Designing an antibody against the ParE toxin

The starting design is an antibody Fv aimed at ParE, the toxin of the parDE type II toxin-antitoxin system from Spirochaetaceae.

Target: MNYGLEIHYAVGDDLENGRLSYEQLRQGLGDELFAEVYSTMTRLQDNPLLFQKRYGEFRIVVTKRFQYKIVYRVEEEKVYVIAVSHPRQHPTAWMERIE

Starting design: VH: QVQLVQSGAEVKKPGSSVKVSCKTSGGSIRRSLINWVRQAPGQGPEWMGRVYLNSGKPNYAQKFQGRITITADKSTSTAYMELSSLTSEDTAIYYCARAEGGFSGKVIEYWGQGTLVTVSS VL: QSVLTQPPSASGTPGQRVTISCSGSSSNTGNTFFNWYQHLPGTAPKLLMSSNDNRASGVPARFSGSKSGTSASLAISGLRSEDEADYYCASTGIFSVGWVFGGGTKLTVL

Modelled complex:
Amino acid sequence: MNYGLEIHYAVGDDLENGRLSYEQLRQGLGDELFAEVYSTMTRLQDNPLLFQKRYGEFRIVVTKRFQYKIVYRVEEEKVYVIAVSHPRQHPTAWMERIE
Amino acid sequence: QVQLVQSGAEVKKPGSSVKVSCKTSGGSIRRSLINWVRQAPGQGPEWMGRVYLNSGKPNYAQKFQGRITITADKSTSTAYMELSSLTSEDTAIYYCARAEGGFSGKVIEYWGQGTLVTVSS
Amino acid sequence: QSVLTQPPSASGTPGQRVTISCSGSSSNTGNTFFNWYQHLPGTAPKLLMSSNDNRASGVPARFSGSKSGTSASLAISGLRSEDEADYYCASTGIFSVGWVFGGGTKLTVL
């Protein structure tokens, strides 16, 4: 790991409905969602510039299994995750969180 | 510099409610998360809940769900915590706290002075 | 249920190194971050360490923190009489909105 990781305080809320919905389908499935999102974030820490910028300084990576979008930017050797959204969310809903 | 100023000490009877205020200033107020933490005599601190000042959206610890209401007035940069159905076990110092920068929410850094709430018959 | 267990007391003499442990049994829902607080009677808690090992601004370098699995440790080297205080660990998960605090350790400097 070469980059720090900072996660916007609303990301837990972003994931909460997904976690609950998956737990209703099967016990432990919400934990699997969290584990995949976290694993994807740790991969970003190793090579955060791999994905191209999409909106200004922000980049988007999609998790492999659950297809959640991780919106982040890179600054001063840190990855700043601003949002983690369900694939059917409005694509720019997270922009209200910018500064 | 970030500051949090709380309302004064209160003495309450069992079964009543208490409402503690927390006015914050300095730093990035717009995106401030105000946490509420209490500490009873001889015990460690206990997280009760939080509120995002800008939206007024709260989150509550499971233990207090049903007895706690946390609100915000962003025009005065003030958060409020109300705890109902008080018992002697609710006697504690109640703190509000926030972090500078507001991004991670994984740091509770700046604390108010504390509000002593005493519940006695 | 998450619980953070600390020894209720610790002691050392000036100049010694003291370590305070914090043992947790958190869920498997992600990584856990630990903070440490110094608490003097009659004052608000003071942040010493955040994110396991990140020292807060103005905190002397003789304070350090570490994490191993679900447990954390605070080390104080070059112990001084002004370090006599209560010390609390706190933890949160990477996606959690809440916090768990330990019961505290009263440090006595002999």
């Amino acid at each position: 790991m070469n980059y720090g990781l900072e996660i916007h305080y609303a990301v837990g809320d972003d994931l909460e409905n997904g976690r609950l919905s998956y737990e209703q389908l099967r016990q432990g499935l919400g934990d699997e969602l969290f584990a995949e999102v976290y694993s994807t974030m740790t991969r970003l820490q190793d090579n955060p510039l791999l994905f191209q910028k999409r909106y200004g300084e922000f980049r988007i990576v999609v998790t492999k299994r659950f297809q959640y979008k991780i919106v982040y930017r890179v600054e001063e050797e840190k990855v700043y995750v601003i949002a983690v959204s369900h694939p059917r969310q409005h694509p720019t809903a997270w922009m209200e969180r910018i500064e | 510099q970030v500051q949090l100023v709380q309302s004064g000490a209160e003495v309450k009877k069992p079964g009543s409610s208490v409402k503690v205020s927390c006015k914050t200033s300095g730093g990035s107020i717009r995106r401030s998360l105000i946490n509420w933490v209490r500490q009873a005599p001889g015990q460690g601190p206990e997280w009760m809940g939080r509120v995002y000042l800008n939206s007024g959206k709260p989150n509550y610890a499971q233990k207090f769900q049903g007895r706690i209401t946390i609100t915000a007035d962003k025009s005065t940069s003030t958060a409020y915590m109300e705890l109902s159905s008080l018992t002697s076990e609710d006697t504690a110092i109640y703190y509000c706290a926030r972090a500078e920068g507001g991004f991670s929410g994984k740091v509770i850094e700046y604390w108010g002075q504390g509000t002593l709430v005493t519940v006695s018959s | 249920q998450s619980v953070l267990t600390q020894p209720p007391s610790a002691s050392g003499t000036p100049g010694q190194r003291v370590t305070i442990s914090c043992s947790g049994s958190s869920s498997n829902t992600g990584n856990t971050f630990f903070n440490w607080y110094q608490h003097l009677p009659g004052t608000a808690p003071k942040l010493l360490m955040s994110s396991n090992d990140n020292r807060a601004s103005g905190v002397p370098a003789r304070f350090s923190g570490s994490k191993s699995g679900t447990s954390a440790s605070l080390a104080i080297s070059g112990l001084r009489s002004e370090d006599e205080a209560d010390y609390y660990c706190a933890s949160t998960g990477i996606f959690s909105v809440g916090w768990v605090f330990g019961g505290g350790t009263k440090l006595t400097v002999l």

Numbering runs sequentially along each chain. Heavy-chain Phe103 lies against target Glu6, Ile7, His8 and Tyr80. Heavy-chain Leu33 and Tyr52 pack on target Tyr9, while heavy-chain Arg50 and Lys57 form salt bridges with target Asp13. Light-chain Asn31, Ile94 and Phe95 gather around target Tyr38.

All structures here are models, and their effects on binding are computed, not measured. Each trial makes replacements in the template, the best design so far.

1. The first trial combines heavy-chain Y52I and S104W with light-chain F95W. Tyr52 packs on target Tyr9, Ser104 grazes target Glu6 and Ile7, and Phe95 fills a hydrophobic patch between target helices. For binding, the combination is predicted to be very harmful. No reliable pose emerges; the tryptophans may be too bulky.

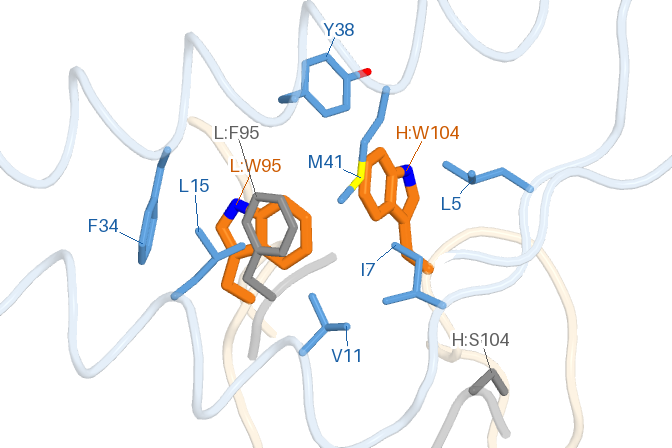
Light-chain F95W and heavy-chain S104W near target Ile7, Phe34 and Tyr38, with old side chains gray, new ones orange and target residues blue. Only one of the repeated predictions is pictured each time, with dashes for its possible hydrogen bonds; the text counts only contacts that most of the models share.

2. Heavy-chain K57N and S104V accompany light-chain I94R. Lys57 pairs with target Asp13, Ser104 makes little contact, and Ile94 rests on target Ile7 and Tyr38. If these are introduced, modelled binding weakens sharply. The placement becomes uncertain, plausibly because a salt bridge is removed and a charge enters a hydrophobic site.

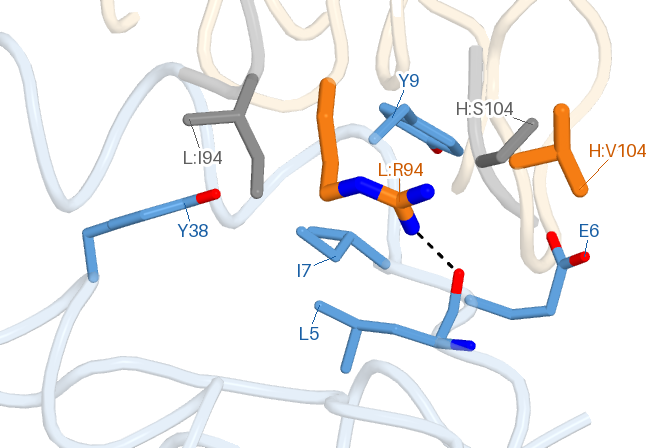
Light-chain I94R and heavy-chain S104V near target Ile7, Tyr9 and Tyr38.

3. Heavy-chain S104F joins light-chain T29I and F95G. Ser104 and Thr29 only brush the target, the latter at Asp31, whereas Phe95 packs extensively. The set is expected to lower affinity greatly. No dependable complex forms, and glycine would presumably leave the helical patch unfilled.

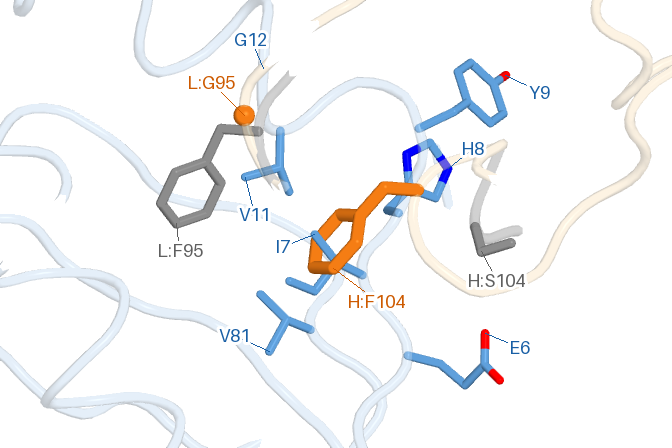
Heavy-chain S104F and light-chain F95G, laid onto the template's pose, near target Ile7, Tyr9 and Val11.

4. Heavy-chain G102P and S104V alter CDR-H3, where Gly102 skims target Tyr9 and Ser104 skims target Glu6 and Ile7. The pair renders the binder more potent in the prediction and becomes the template. Pro102 packs on target His8, Tyr9 and Glu99, and Val104 on Tyr9. They make backbone hydrogen bonds with Tyr9 and Ile7 respectively, and CDR-H2 gains hydrogen bonds to target Tyr9 and Glu99. Proline's rigidity and valine's preference for extended backbone may together shape the loop to match the target strand.

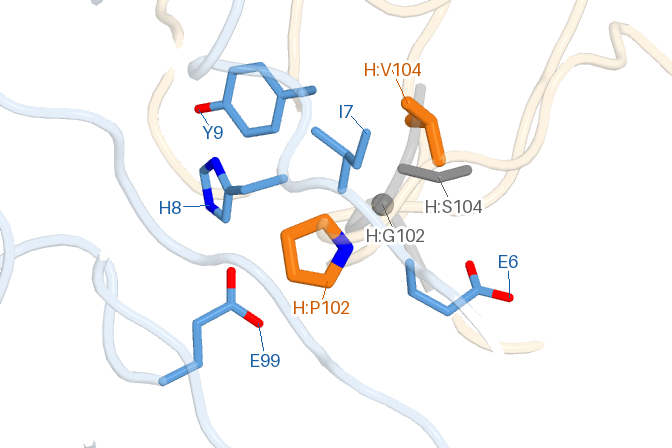
Heavy-chain G102P and S104V beside target Ile7, His8, Tyr9 and Glu99.

5. Heavy-chain S32A and E109K replace residues with no steady target contact. Relative to the template, they make a much poorer predicted binder. Neither new residue engages the target, yet heavy-chain Arg50 loses a hydrogen bond to target Tyr9, and heavy-chain Tyr52 and Asn54 lose theirs to target Glu99. The effect seems indirect.

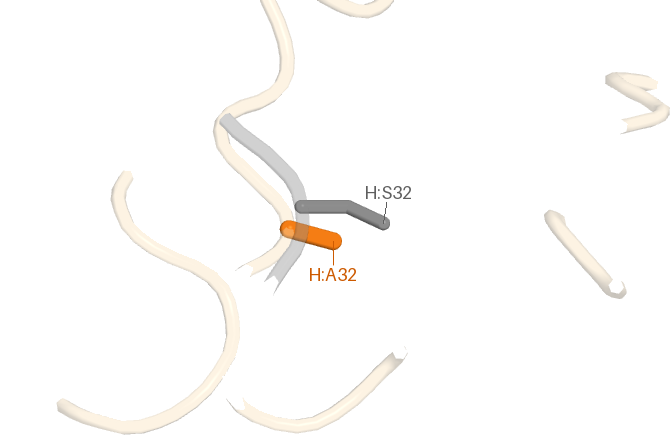
Heavy-chain S32A, with the old binder laid onto the new pose and no target residue close enough to draw.

6. Heavy-chain S32A returns with heavy-chain Y52N and light-chain I94W. Ser32 has no steady contact, Tyr52 touches target Tyr9 and Glu99, and Ile94 touches target Ile7 and Tyr38. Bearing these, the binder is predicted to bind far more strongly, and all are carried forward. Trp94 keeps isoleucine's contacts and reaches target Leu5 and Met41, while light-chain Phe33 also meets Leu5. Asn52 hardly touches Tyr9, and several heavy-chain hydrogen bonds disappear. Broader hydrophobic packing may outweigh those losses, though no replacement is tested alone.

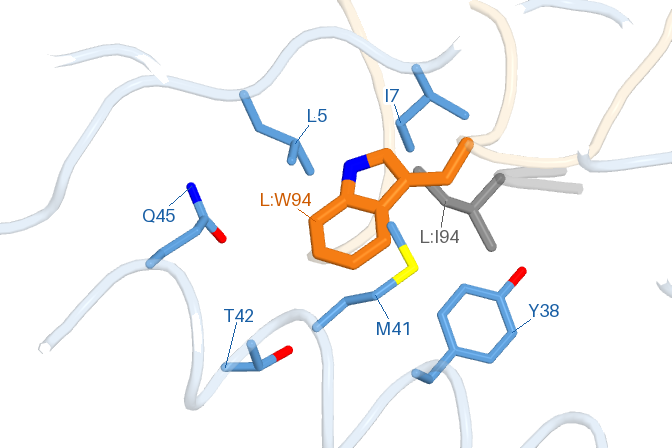
Light-chain I94W among target Leu5, Ile7, Tyr38 and Met41.

7. Heavy-chain F103I and V104L come next. Phe103 covers target Glu6 through His8, Tyr80 and Ile82, and Val104 lies along target Ile7 and Tyr9. For binding, the pair is computed to be highly detrimental. The model finds no convincing pose; isoleucine probably cannot cover the strands as a flat ring does.

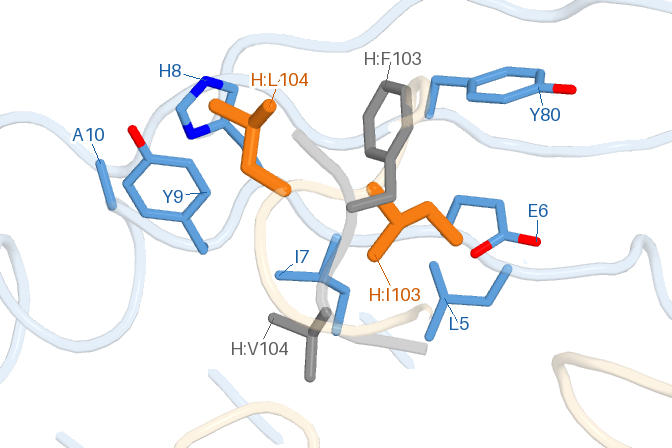
Heavy-chain F103I and V104L, laid onto the template's pose, near target Ile7, His8 and Tyr80.

8. Heavy-chain N52Y and P102G and light-chain W94I restore starting residues. Asn52 grazes target Tyr9, Pro102 packs on target His8 and Tyr9, and Trp94 spans target Leu5, Ile7, Tyr38 and Met41. If these are introduced, predicted binding falls steeply. The pose is unresolved although heavy-chain Val104 remains, suggesting that valine alone cannot secure the interface.

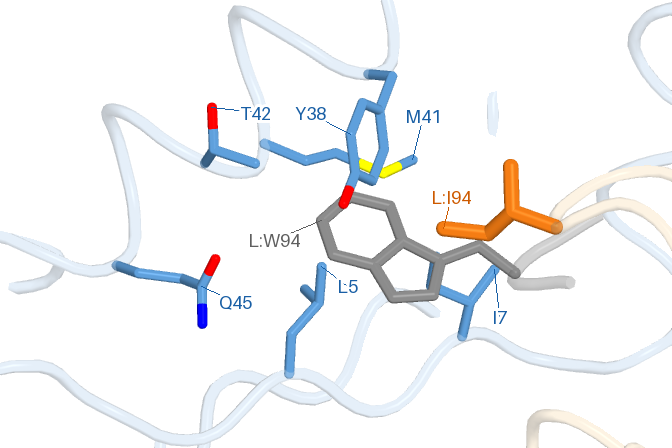
Light-chain W94I near target Leu5, Ile7, Tyr38 and Met41.

9. This trial combines heavy-chain N54S, F103I and V104I. Asn54 has no steady contact, while Phe103 and Val104 hold the target strand around Ile7. The combination is expected to reduce affinity severely, leaving no trustworthy pose. Keeping a beta-branched residue at 104 does not rescue a design lacking the ring at 103.

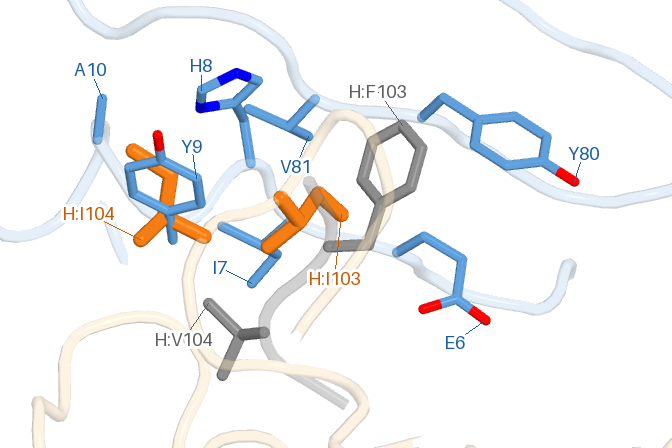
Heavy-chain F103I and V104I, laid onto the template's pose, near target Ile7, Tyr9 and Tyr80.

10. Heavy-chain L33W accompanies light-chain F33M and F95M. Leu33 touches target Tyr9, Phe33 touches target Leu5 and Ile7, and Phe95 occupies the helical patch. These render the binder much less potent in the model, with no settled placement. Flexible methionines may substitute poorly for rigid rings, or tryptophan may crowd Tyr9.

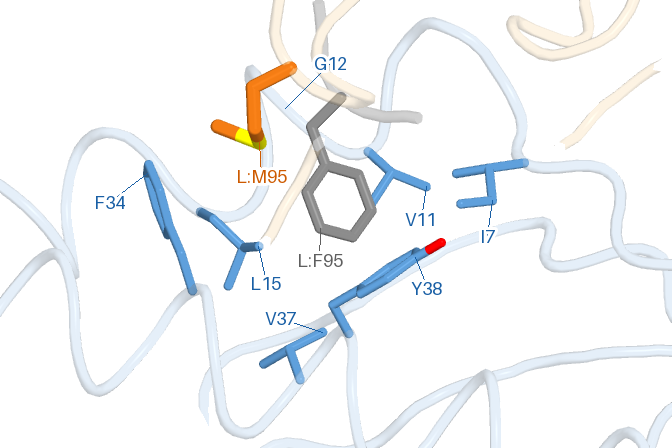
Light-chain F95M near target Val11, Leu15, Phe34 and Tyr38.

11. Heavy-chain G105T is paired with light-chain N31I. Gly105 just reaches target Glu6, and Asn31 packs on target Tyr38. Relative to the template, the result is a poorer predicted binder. Thr105 hydrogen-bonds to Glu6 and light-chain Trp94 and Phe95 gain contacts, but Ile31 leaves Tyr38. That loss, or reduced loop flexibility, may outweigh the gains.

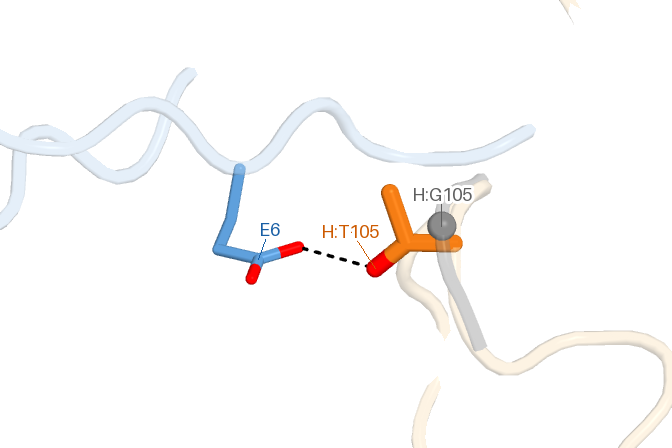
Heavy-chain G105T beside target Glu6.

12. Heavy-chain L33F and V104F replace residues that both pack on target Tyr9. Bearing them, the binder is expected to bind far less strongly. No clear pose results, perhaps because the added rings compete for room around the tyrosine.

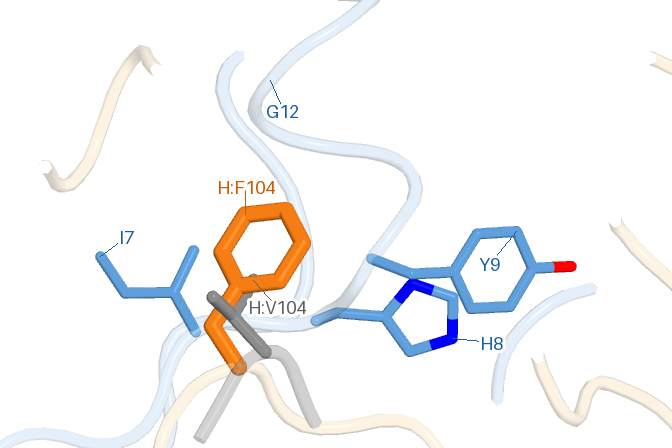
Heavy-chain V104F near target Ile7, His8 and Tyr9.

13. Heavy-chain G101A and E109K join light-chain T92V, all at positions without steady target contact. For binding, the set is predicted to be beneficial, and it becomes the template. The new residues also stay off the target, but heavy-chain Lys106 gains a salt bridge with target Glu6 and heavy-chain Val107 packs on target Tyr9. A subtle repositioning of CDR-H3 may be responsible. E109K also appears in trial 5, so its own contribution is unclear.

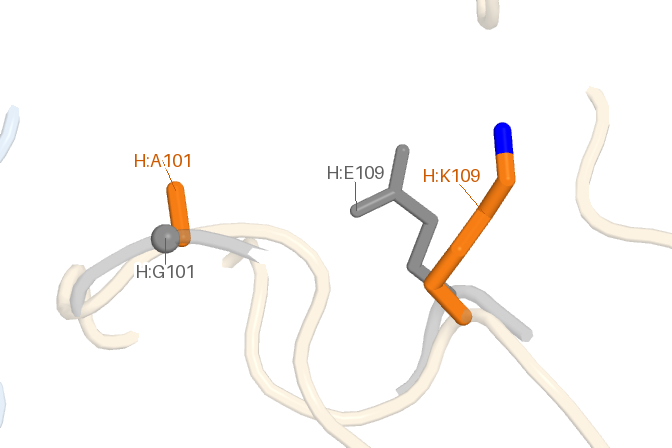
Heavy-chain G101A and E109K, with no target residue close enough to draw.

14. Heavy-chain S28T and F103L come with light-chain W94I. Ser28 has no steady contact, Phe103 covers the target strands, and Trp94 bridges strand and helix. If these are introduced, computed binding deteriorates greatly. The pose is unreliable, probably because smaller aliphatic side chains cover less hydrophobic surface.

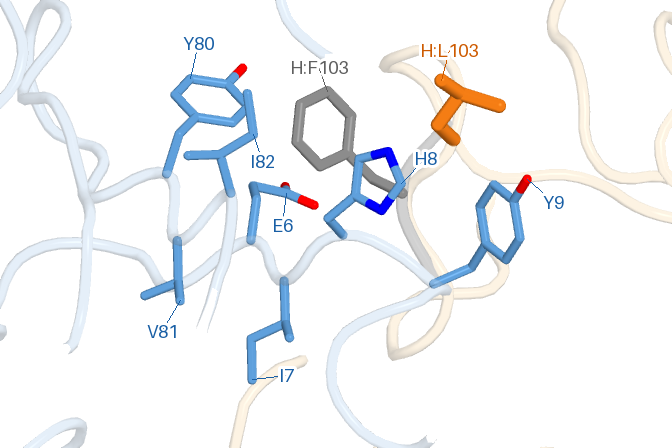
Heavy-chain F103L near target His8, Tyr80 and Ile82.

15. Heavy-chain L33S and N52V accompany light-chain N31E. Leu33 packs on target Tyr9, Asn52 now hydrogen-bonds to it, and Asn31 touches target Tyr38. The set is expected to cut affinity sharply, and no credible pose appears. Serine offers little packing and valine's side chain cannot hydrogen-bond, so Tyr9 plausibly loses its support.

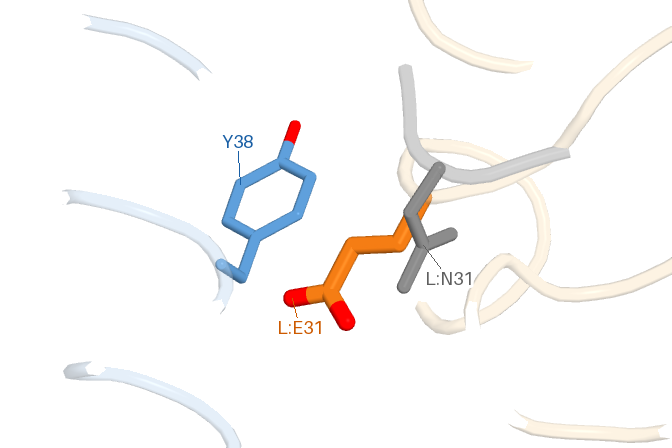
Light-chain N31E beside target Tyr38.

16. Heavy-chain K106A joins light-chain N31W and W94L. Lys106 pairs with target Glu6, while Asn31 and Trp94 both touch target Tyr38. These render the binder far less potent in the prediction, without a well-defined pose. Removing the salt bridge and redistributing bulk around Tyr38 could both contribute.

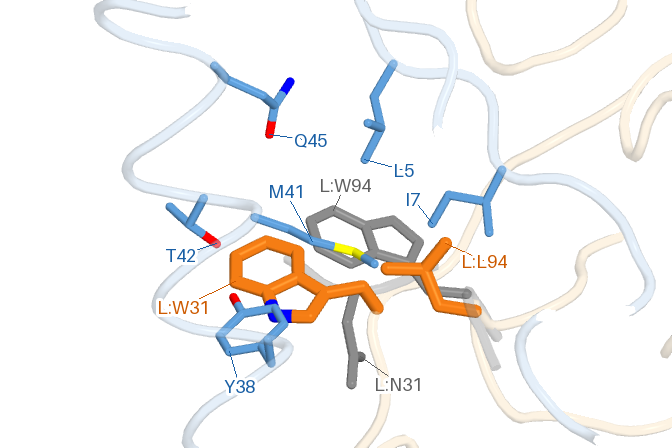
Light-chain W94L and N31W, laid onto the template's pose, near target Ile7, Tyr38 and Met41.

17. Light-chain S51T and F95I are tried together. Ser51 hydrogen-bonds to target Glu6, and Phe95 contacts target Val11, Leu15, Phe34, Val37, Tyr38 and Met41. Relative to the template, they make a much poorer predicted binder. Thr51 keeps the hydrogen bond, but Ile95 packs only on target Gly12. Light-chain Trp94 shifts from target Leu5 toward Leu15 and Phe34, and heavy-chain Lys106 nears the like-charged target Lys78. Vacating the patch appears to displace the whole interface.

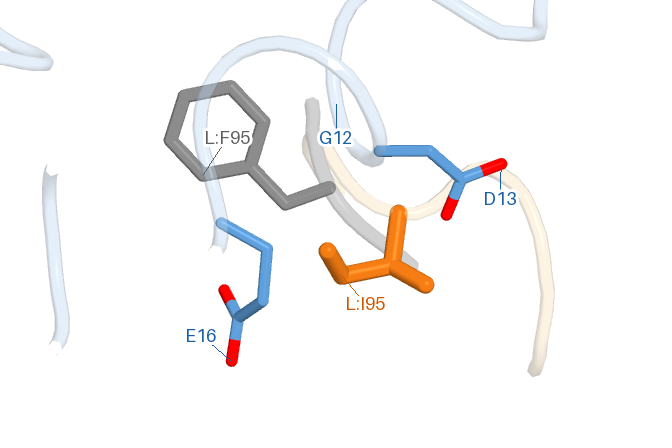
Light-chain F95I near target Gly12, Asp13 and Glu16, with the old binder laid onto the new pose.

18. Heavy-chain N52Q and F103H accompany light-chain F95Y. Asn52 bonds to target Tyr9, Phe103 covers the strands, and Phe95 fills the helical patch. Bearing these, the binder is predicted to bind much less strongly. Its placement is uncertain, suggesting that more polar rings may not suit these sites, although the longer glutamine could also matter.

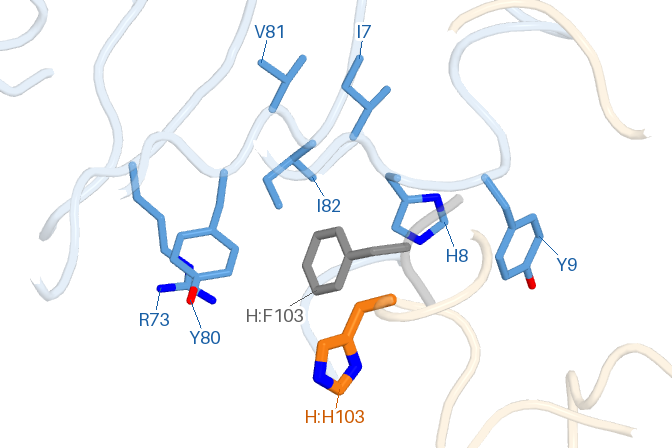
Heavy-chain F103H, laid onto the template's pose, near target His8, Tyr80 and Ile82.

The best design comes from trial 13. It carries heavy-chain S32A, Y52N, G101A, G102P, S104V and E109K with light-chain T92V and I94W. Its modelled interface is confident, and it is predicted to bind far better than the start.

Final design: VH: QVQLVQSGAEVKKPGSSVKVSCKTSGGSIRRALINWVRQAPGQGPEWMGRVNLNSGKPNYAQKFQGRITITADKSTSTAYMELSSLTSEDTAIYYCARAEAPFVGKVIKYWGQGTLVTVSS VL: QSVLTQPPSASGTPGQRVTISCSGSSSNTGNTFFNWYQHLPGTAPKLLMSSNDNRASGVPARFSGSKSGTSASLAISGLRSEDEADYYCASVGWFSVGWVFGGGTKLTVL

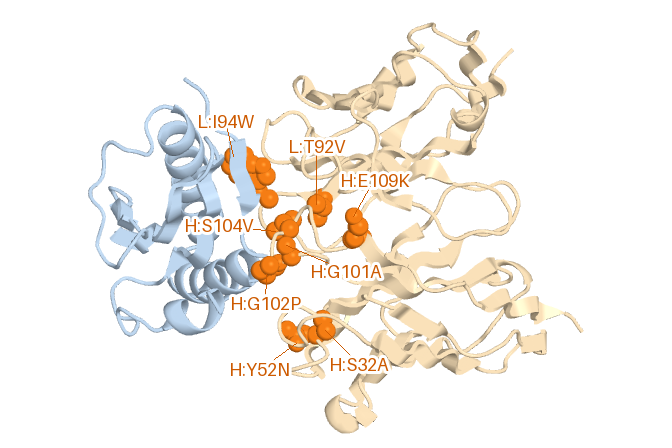
The final complex, with the target pale blue, the binder pale orange and side chains that differ from the start as orange spheres.

Against this target, the predictions favor aromatic packing beside a backbone-paired loop. Light-chain Phe95 fills the helical patch, light-chain Trp94 links target Leu5 and Ile7 to Tyr38 and Met41, and heavy-chain Phe103 covers the strands around target His8 and Tyr80. Compact heavy-chain Pro102 and Val104 make backbone hydrogen bonds with target Tyr9 and Ile7, while heavy-chain Leu33, Asn52 and Val107 surround Tyr9. Heavy-chain Lys57 and Lys106 complement the target's acidic Asp13 and Glu6, and small light-chain Asn31 stays against target Tyr38.

The predictions disfavor exchanging those aromatic anchors for smaller or more polar residues, enlarging light-chain 95 or heavy-chain 33 and 104, and removing the salt bridges. Every trial combines replacements, so these preferences for individual positions remain inferences.